A tyrosine flanked by acidic residues stands out on one strand of the sporulation protein YqfC from Eubacteriales, the target of this design exercise. The starting design was a helical minibinder of 93 residues. Every structure and binding outcome here came from computational prediction, and none was measured in the laboratory.

Target: MLKDNLYVELMEDLHPNRPRVEILGDSRVIVENHCGIQEYDDSILRVRCRGCEVRILGADLELTALSMDELAVIGVISSVEYITTE

Starting binder: EEFVYDLYKLLKEAESKFTAEDKNDLLRAFIGVKREVRNAKFSEKQENIIMTAAYQIMQNAVEKGKDPDEVADQLVSIIDKFLKKKKKKEEEQ

This is the structural model for those sequences.
């Protein structure tokens, strides 16, 4: 339990900046300074970030770029939500 | 290859959350994704995206102590999704 929380805190220290989310029209989203993907489906992409989760909802979601701290997804974008996890 | 090694190290560091069998099951599932990606002959760019996504999902699962069976299902879902989209694009060309 406590080791799990410590691990999360260490990973957040390695990614000190909060995410930058760019919404390009209704079909592309770019997330910078993410801390990794939690879930990826045709209708949902859940992205862990410092202090929040960025949740992208839509249809036909497709990752077109993905690195340690940057991702790009295309599809029919219906919402982009910030969910605070403090 | 480097993802598998990095995953093995990650599982060793999280030994308090998983049995040896669970760690082997998770590693085997990840290697299975790599094998399926190679068999399907994805481009190197798409292969890197798939493997990076699989690794990040494994990393989150280790952090949260997720059930290995649920993680394996997530990995299978990811590869199935990329395979489906690959077939769709080939049909449209």
């Amino acid at each position: 339990m406590l080791k799990d929380n410590l691990y999360v805190e260490l990973m957040e220290d390695l990614h000190p900046n909060r995410p930058r989310v760019e919404i390009l029209g209704d079909s592309r989203v770019i997330v910078e300074n993410h801390c990794g993907i939690q879930e990826y489906d045709d209708s949902i992409l859940r992205v862990r970030c410092r202090g929040c989760e960025v949740r992208i909802l839509g249809a036909d979601l497709e990752l077109t770029a993905l690195s340690m701290d940057e991702l790009a997804v295309i599809g029919v974008i219906s919402s982009v939500e910030y969910i605070t996890t403090e | 290859e480097e993802f598998v090694y990095d995953l093995y190290k990650l599982l060793k560091e999280a030994e308090s959350k998983f049995t040896a069998e669970d760690k082997n099951d998770l590693l085997r599932a990840f290697i299975g994704v790599k094998r399926e990606v190679r068999n399907a002959k994805f481009s190197e760019k798409q292969e890197n995206i798939i493997m990076t996504a699989a690794y990040q999902i494994m990393q989150n699962a280790v952090e949260k102590g997720k059930d290995p069976d649920e993680v394996a299902d997530q990995l299978v879902s990811i590869i199935d999704k990329f395979l489906k989209k690959k077939k769709k694009k080939e049909e449209e060309q």

In the starting model, the binder's third helix lay against target G36 to Q38 and T64 to S67. Its fourth helix covered the tyrosine, Y40, and offered lysines to target D41, D42 and E62. Each variant was built on the best design so far, called the parent, and mutations always refer to the binder.

The binder bearing L10W, K17R and Q56A was predicted to stick far worse than the parent. It had no reliable pose. Binder L10 and K17 had made no steady contact, whereas Q56 had hydrogen-bonded to the backbone of target I37 and S67. Alanine cannot supply those side-chain bonds, making it a plausible culprit.

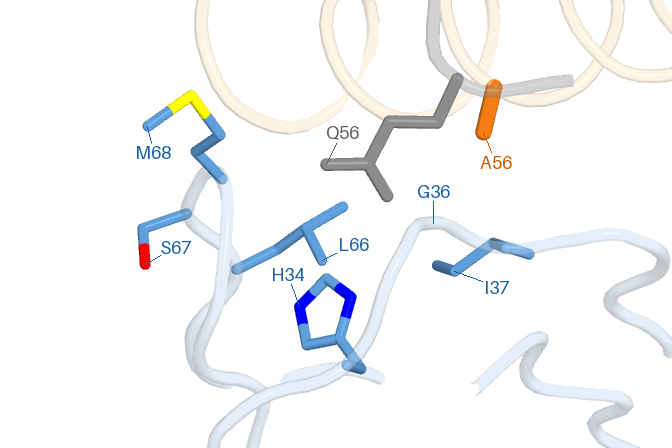
Q56A on the parent's pose near target I37 and S67, with the old side chain gray, the new one orange and target residues blue. These views use one predicted model apiece and draw its polar contacts as dashes; the text counts only contacts that most of the models share.

With L10V, S16Q and Q74Y, the complex was modelled as far less tight. No dependable pose emerged. Of the original residues, only Q74 had even grazed the target, at Q38 and E39, so the contacts did not explain the loss.

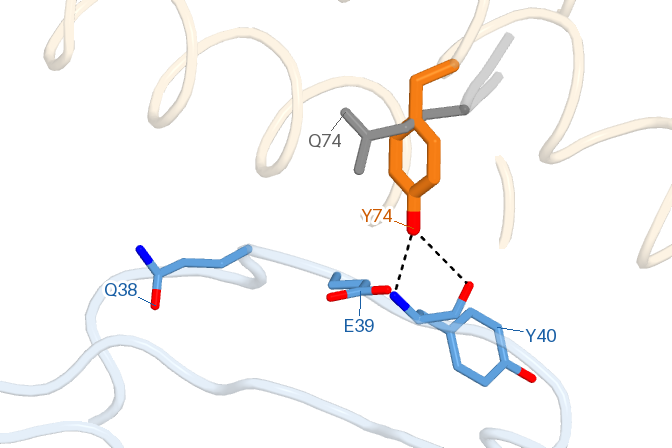
Q74Y near target Q38, E39 and Y40.

Mutated by K17R, I49T and F82A, the binder was expected to bind far less strongly. Its placement became uncertain. Binder I49 had rested on target T64, A65 and L66, and F82 on target Y40. Shrinking both probably removed nonpolar packing at two separate spots.

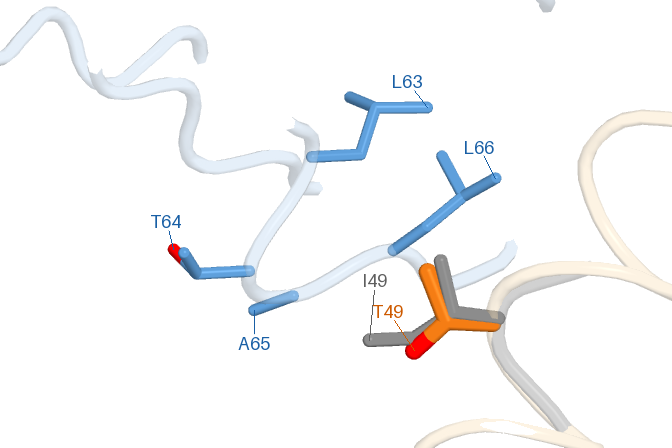
I49T on the parent's pose near target T64, A65 and L66.

For S16L, V62I and K64D against the parent, the prediction was better binding. Binder K64 had sat near the like charge of target R46, whereas D64 formed a salt bridge with target R48 and a hydrogen bond with target Q38. Since L16 and I62 made no steady contact, the charge reversal was the likeliest cause, though it was not tested alone. This variant became the parent.

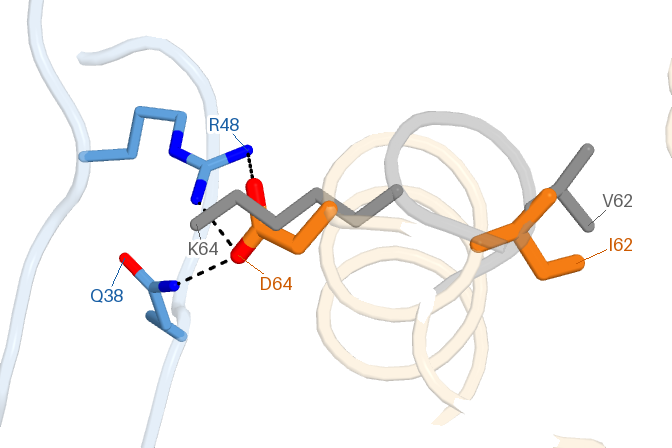
K64D and V62I, with target Q38 and R48.

The variant carrying K9S, A53R and K89F was predicted to stick far worse. The model could not place it with confidence. Binder A53 had lain just within reach of target I37 and L66, a nonpolar spot that may not accommodate a long, charged arginine. K89F also gave up a salt bridge to target E62.

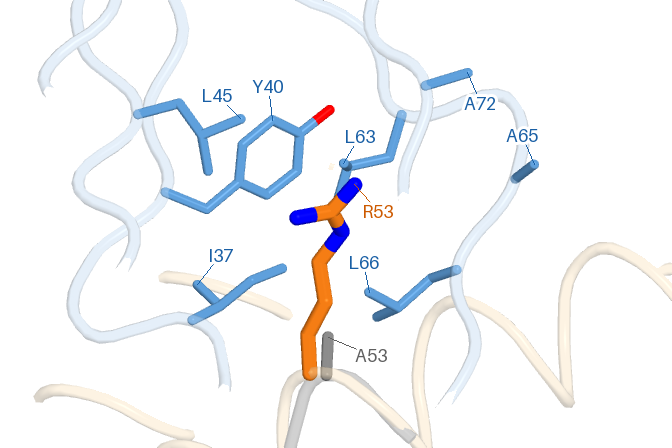
A53R on the parent's pose near target I37, L63 and L66.

The complex with K45L, A53M and E63Q was computed to be less tight than the parent's. Binder M53 packed against target I37 and L66, but I57 lost its contact there and Q56 exchanged its usual backbone partners for target M68. The added bulk may have displaced these neighbours. Q63 lost the salt bridge to target R48, while position 45 still only brushed target T64.

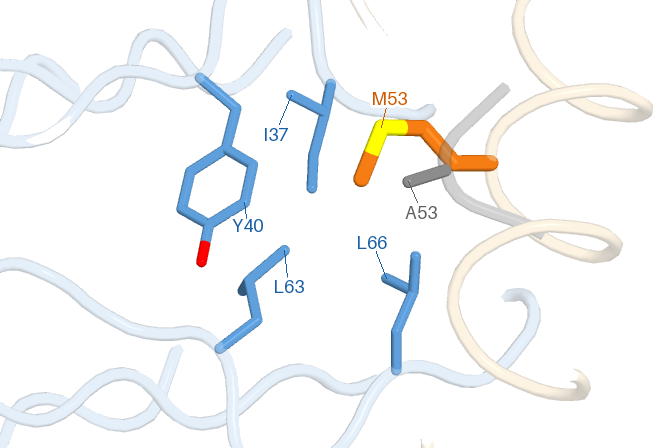
A53M near target I37, Y40, L63 and L66.

Given I49L, F82M and K85R, the binder was expected to bind far less strongly. It found no convincing pose. The mutations looked conservative, but each altered a contact: I49 on target L63 to L66, F82 on target Y40, and K85 with target D42 and the L61 backbone. Shape may have mattered as much as chemical class.

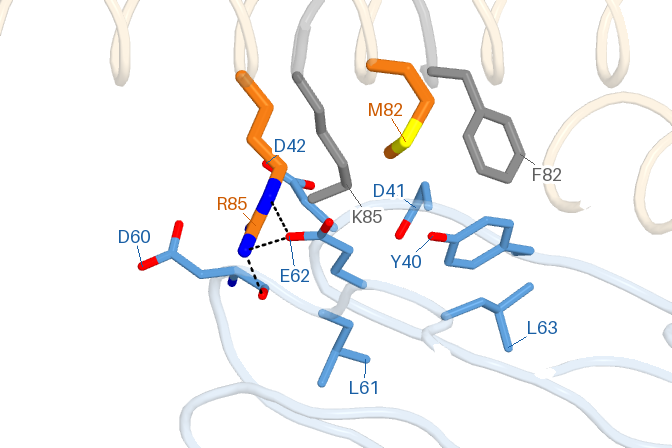
K85R and F82M near target Y40, D42 and L61.

Set against the parent, I49A, E63Q and K81R gave far worse predicted binding. The pose was again unreliable. Alanine removed most of the side chain that had covered target L63 to L66, and the other mutations altered residues paired with target R48 and D41. Any of them could have contributed.

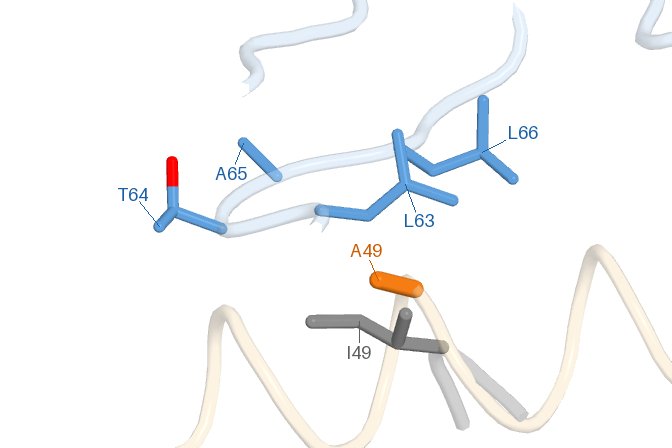
I49A near target L63 to L66.

The binder bearing E2Y, E63I and K85L was predicted to stick better than the parent. In a shifted pose, I63 packed on target Y7 and L85 on target E62, replacing salt bridges to target R48 and D42. Binder Y2 made no steady contact. The new nonpolar packing may have outweighed the lost charge pairs, and all three mutations were carried forward.

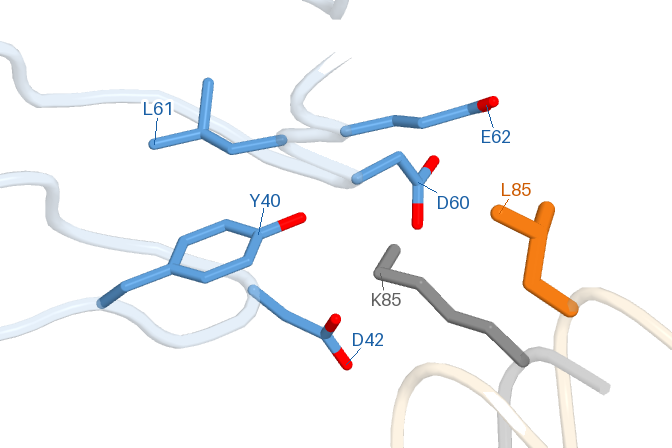
K85L near target D42, L61 and E62.

With Q56S, N60Y and K81N, the complex was modelled as less tight. The pose moved, and binder Y60 touched a broad patch including target Y7 and V8, but lacked asparagine's hydrogen bonds to target G36, I37 and R48. The shorter S56 no longer reached target S67, and both N81 and D64 were left without salt bridges. Wider contact apparently did not repay these polar losses.

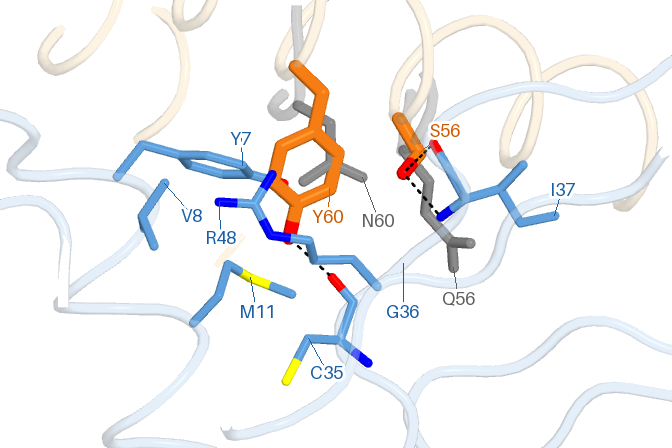
N60Y and Q56S near target Y7, G36, I37 and R48.

Mutated by I49T, I57E and L85M, the binder was expected to bind far less strongly. No trustworthy pose remained. Binder I49 had packed on target T64 and L66, I57 on target I37, and L85 on target E62. Putting polar groups against the first two patches was probably costly.

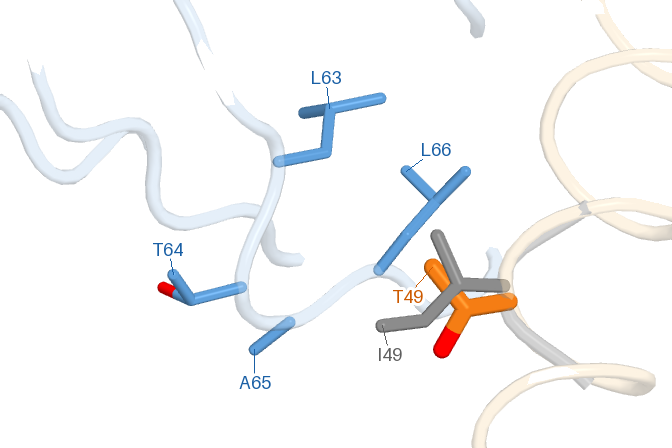
I49T on the parent's pose near target T64 and L66.

For E15N, I57W and I63A, the prediction was far worse binding than the parent's. The binder shifted, W57 scarcely reached target I37, and both Q56 and N60 lost their hydrogen bonds to that residue's backbone. Tryptophan may have been too bulky to let the helix settle. Binder A63 met target V8 instead of Y7, and N15 stayed out of contact.

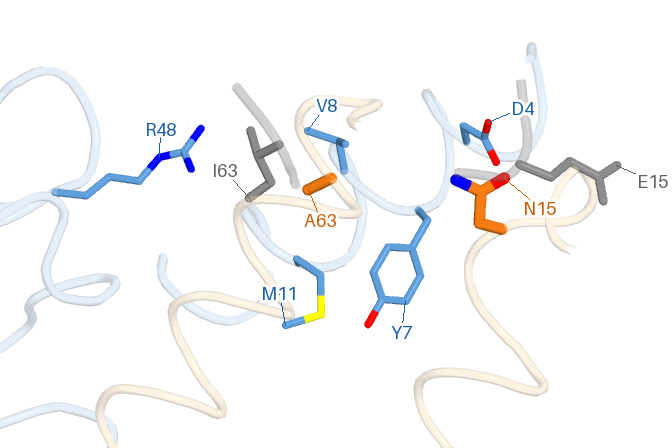
I63A and E15N, with target Y7, V8 and R48.

The variant carrying L10M and Q56E was predicted to stick worse. Binder M10 gained packing on target Y7, while E56 kept the hydrogen bond to target I37 but lost the one to S67. Glutamate has glutamine's shape but cannot donate a side-chain hydrogen bond, which may explain the difference.

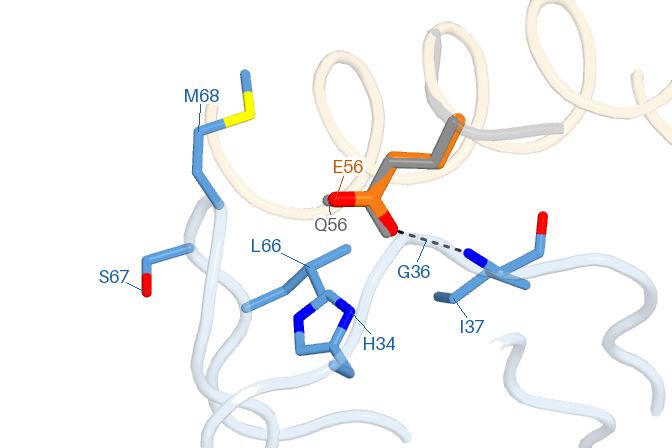
Q56E near target G36, I37 and S67.

The complex with D6L, E13L and K84R was computed to be tighter than the parent's. Binder R84 formed a salt bridge to target D42, where lysine had made no steady contact. Binder L6 only grazed target M68, and L13 gave up glutamate's contact with target L6. As the pose shifted, binder D64 regained target Q38 and I78 regained target Y40. The gain could not be assigned to one mutation, and the variant became the parent.

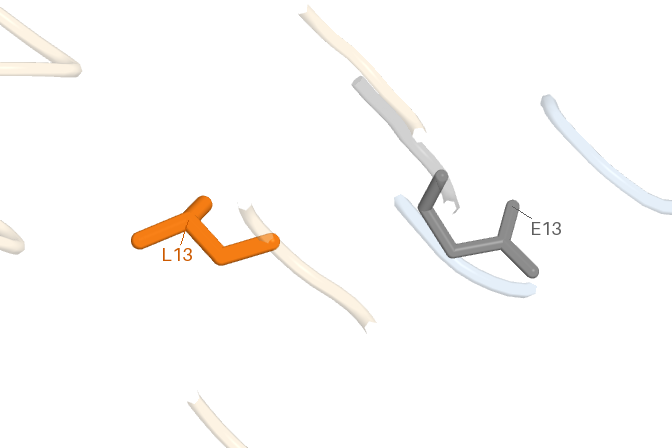
E13L, with no target residue close enough to be drawn.

Given I49V, N60I and L85F, the binder was expected to bind less strongly. Binder I60 still packed on target Q38 and R48, but its side chain could not hydrogen-bond, a likely cost. Binder V49 moved from target T64 to L63 and A65, F85 added contact with target L61, and D64 lost its bond to target Q38.

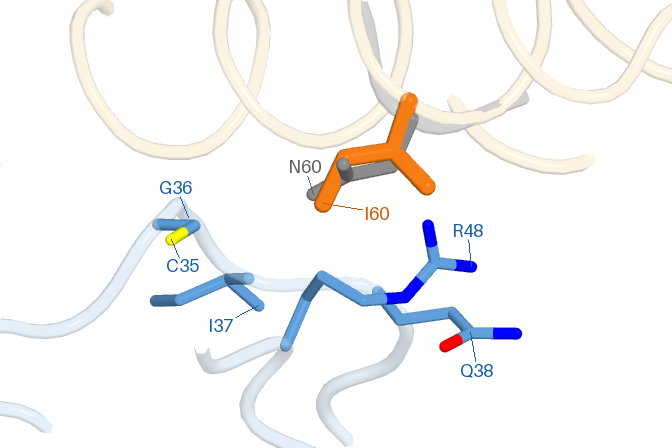
N60I near target G36, I37, Q38 and R48.

Compared with the parent, K9R and L85K gave better predicted binding. Binder R9 formed a salt bridge with target D13, where lysine had only skimmed target M68. The restored K85 left target E62 to pack on Y40, pair with D42 and bond to the L61 backbone. Both mutations were kept. The earlier gain with K85L may therefore have come from its companions, or depended on the pose.

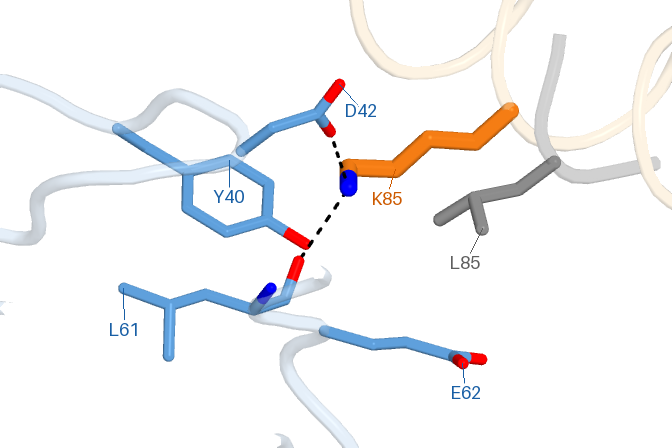
L85K near target Y40, D42, L61 and E62.

That variant was the best overall, with a confidently modelled interface and far better predicted binding than the start. It carried E2Y, D6L, K9R, E13L, S16L, V62I, E63I, K64D and K84R.

Final binder: EYFVYLLYRLLKLAELKFTAEDKNDLLRAFIGVKREVRNAKFSEKQENIIMTAAYQIMQNAIIDGKDPDEVADQLVSIIDKFLRKKKKKEEEQ

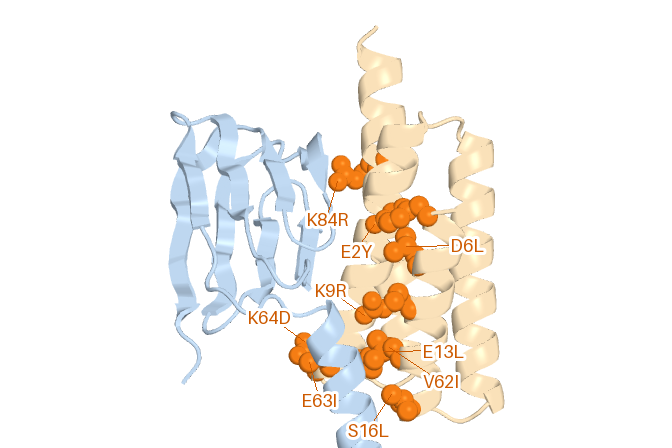
The final complex, with the target pale blue, the binder pale orange and side chains that differ from the start as orange spheres.

Because mutations came in groups, the preferences at single positions remained inferences. At the centre of the site, the predictions favored amides at binder positions 56 and 60, where Q56 bonded to the backbone of target I37 and S67, and N60 to target G36, I37 and R48. Around these they favored isoleucine at 49 against target T64 to L66, at 57 against target I37 and at 63 against target L10, with a small alanine at 53. Binder I78 and F82 covered target Y40.

At the edges, the predictions favored complementary charges: binder D64 for target R48, K81, R84 and K85 for target D41 and D42, K89 for target E62, and R9 for target D13, which also bonded to binder Y55 and Q59. They argued against a positive charge at binder position 64, added bulk at 53 or 57, and replacing I49, Q56, N60 or F82, even with a similar residue.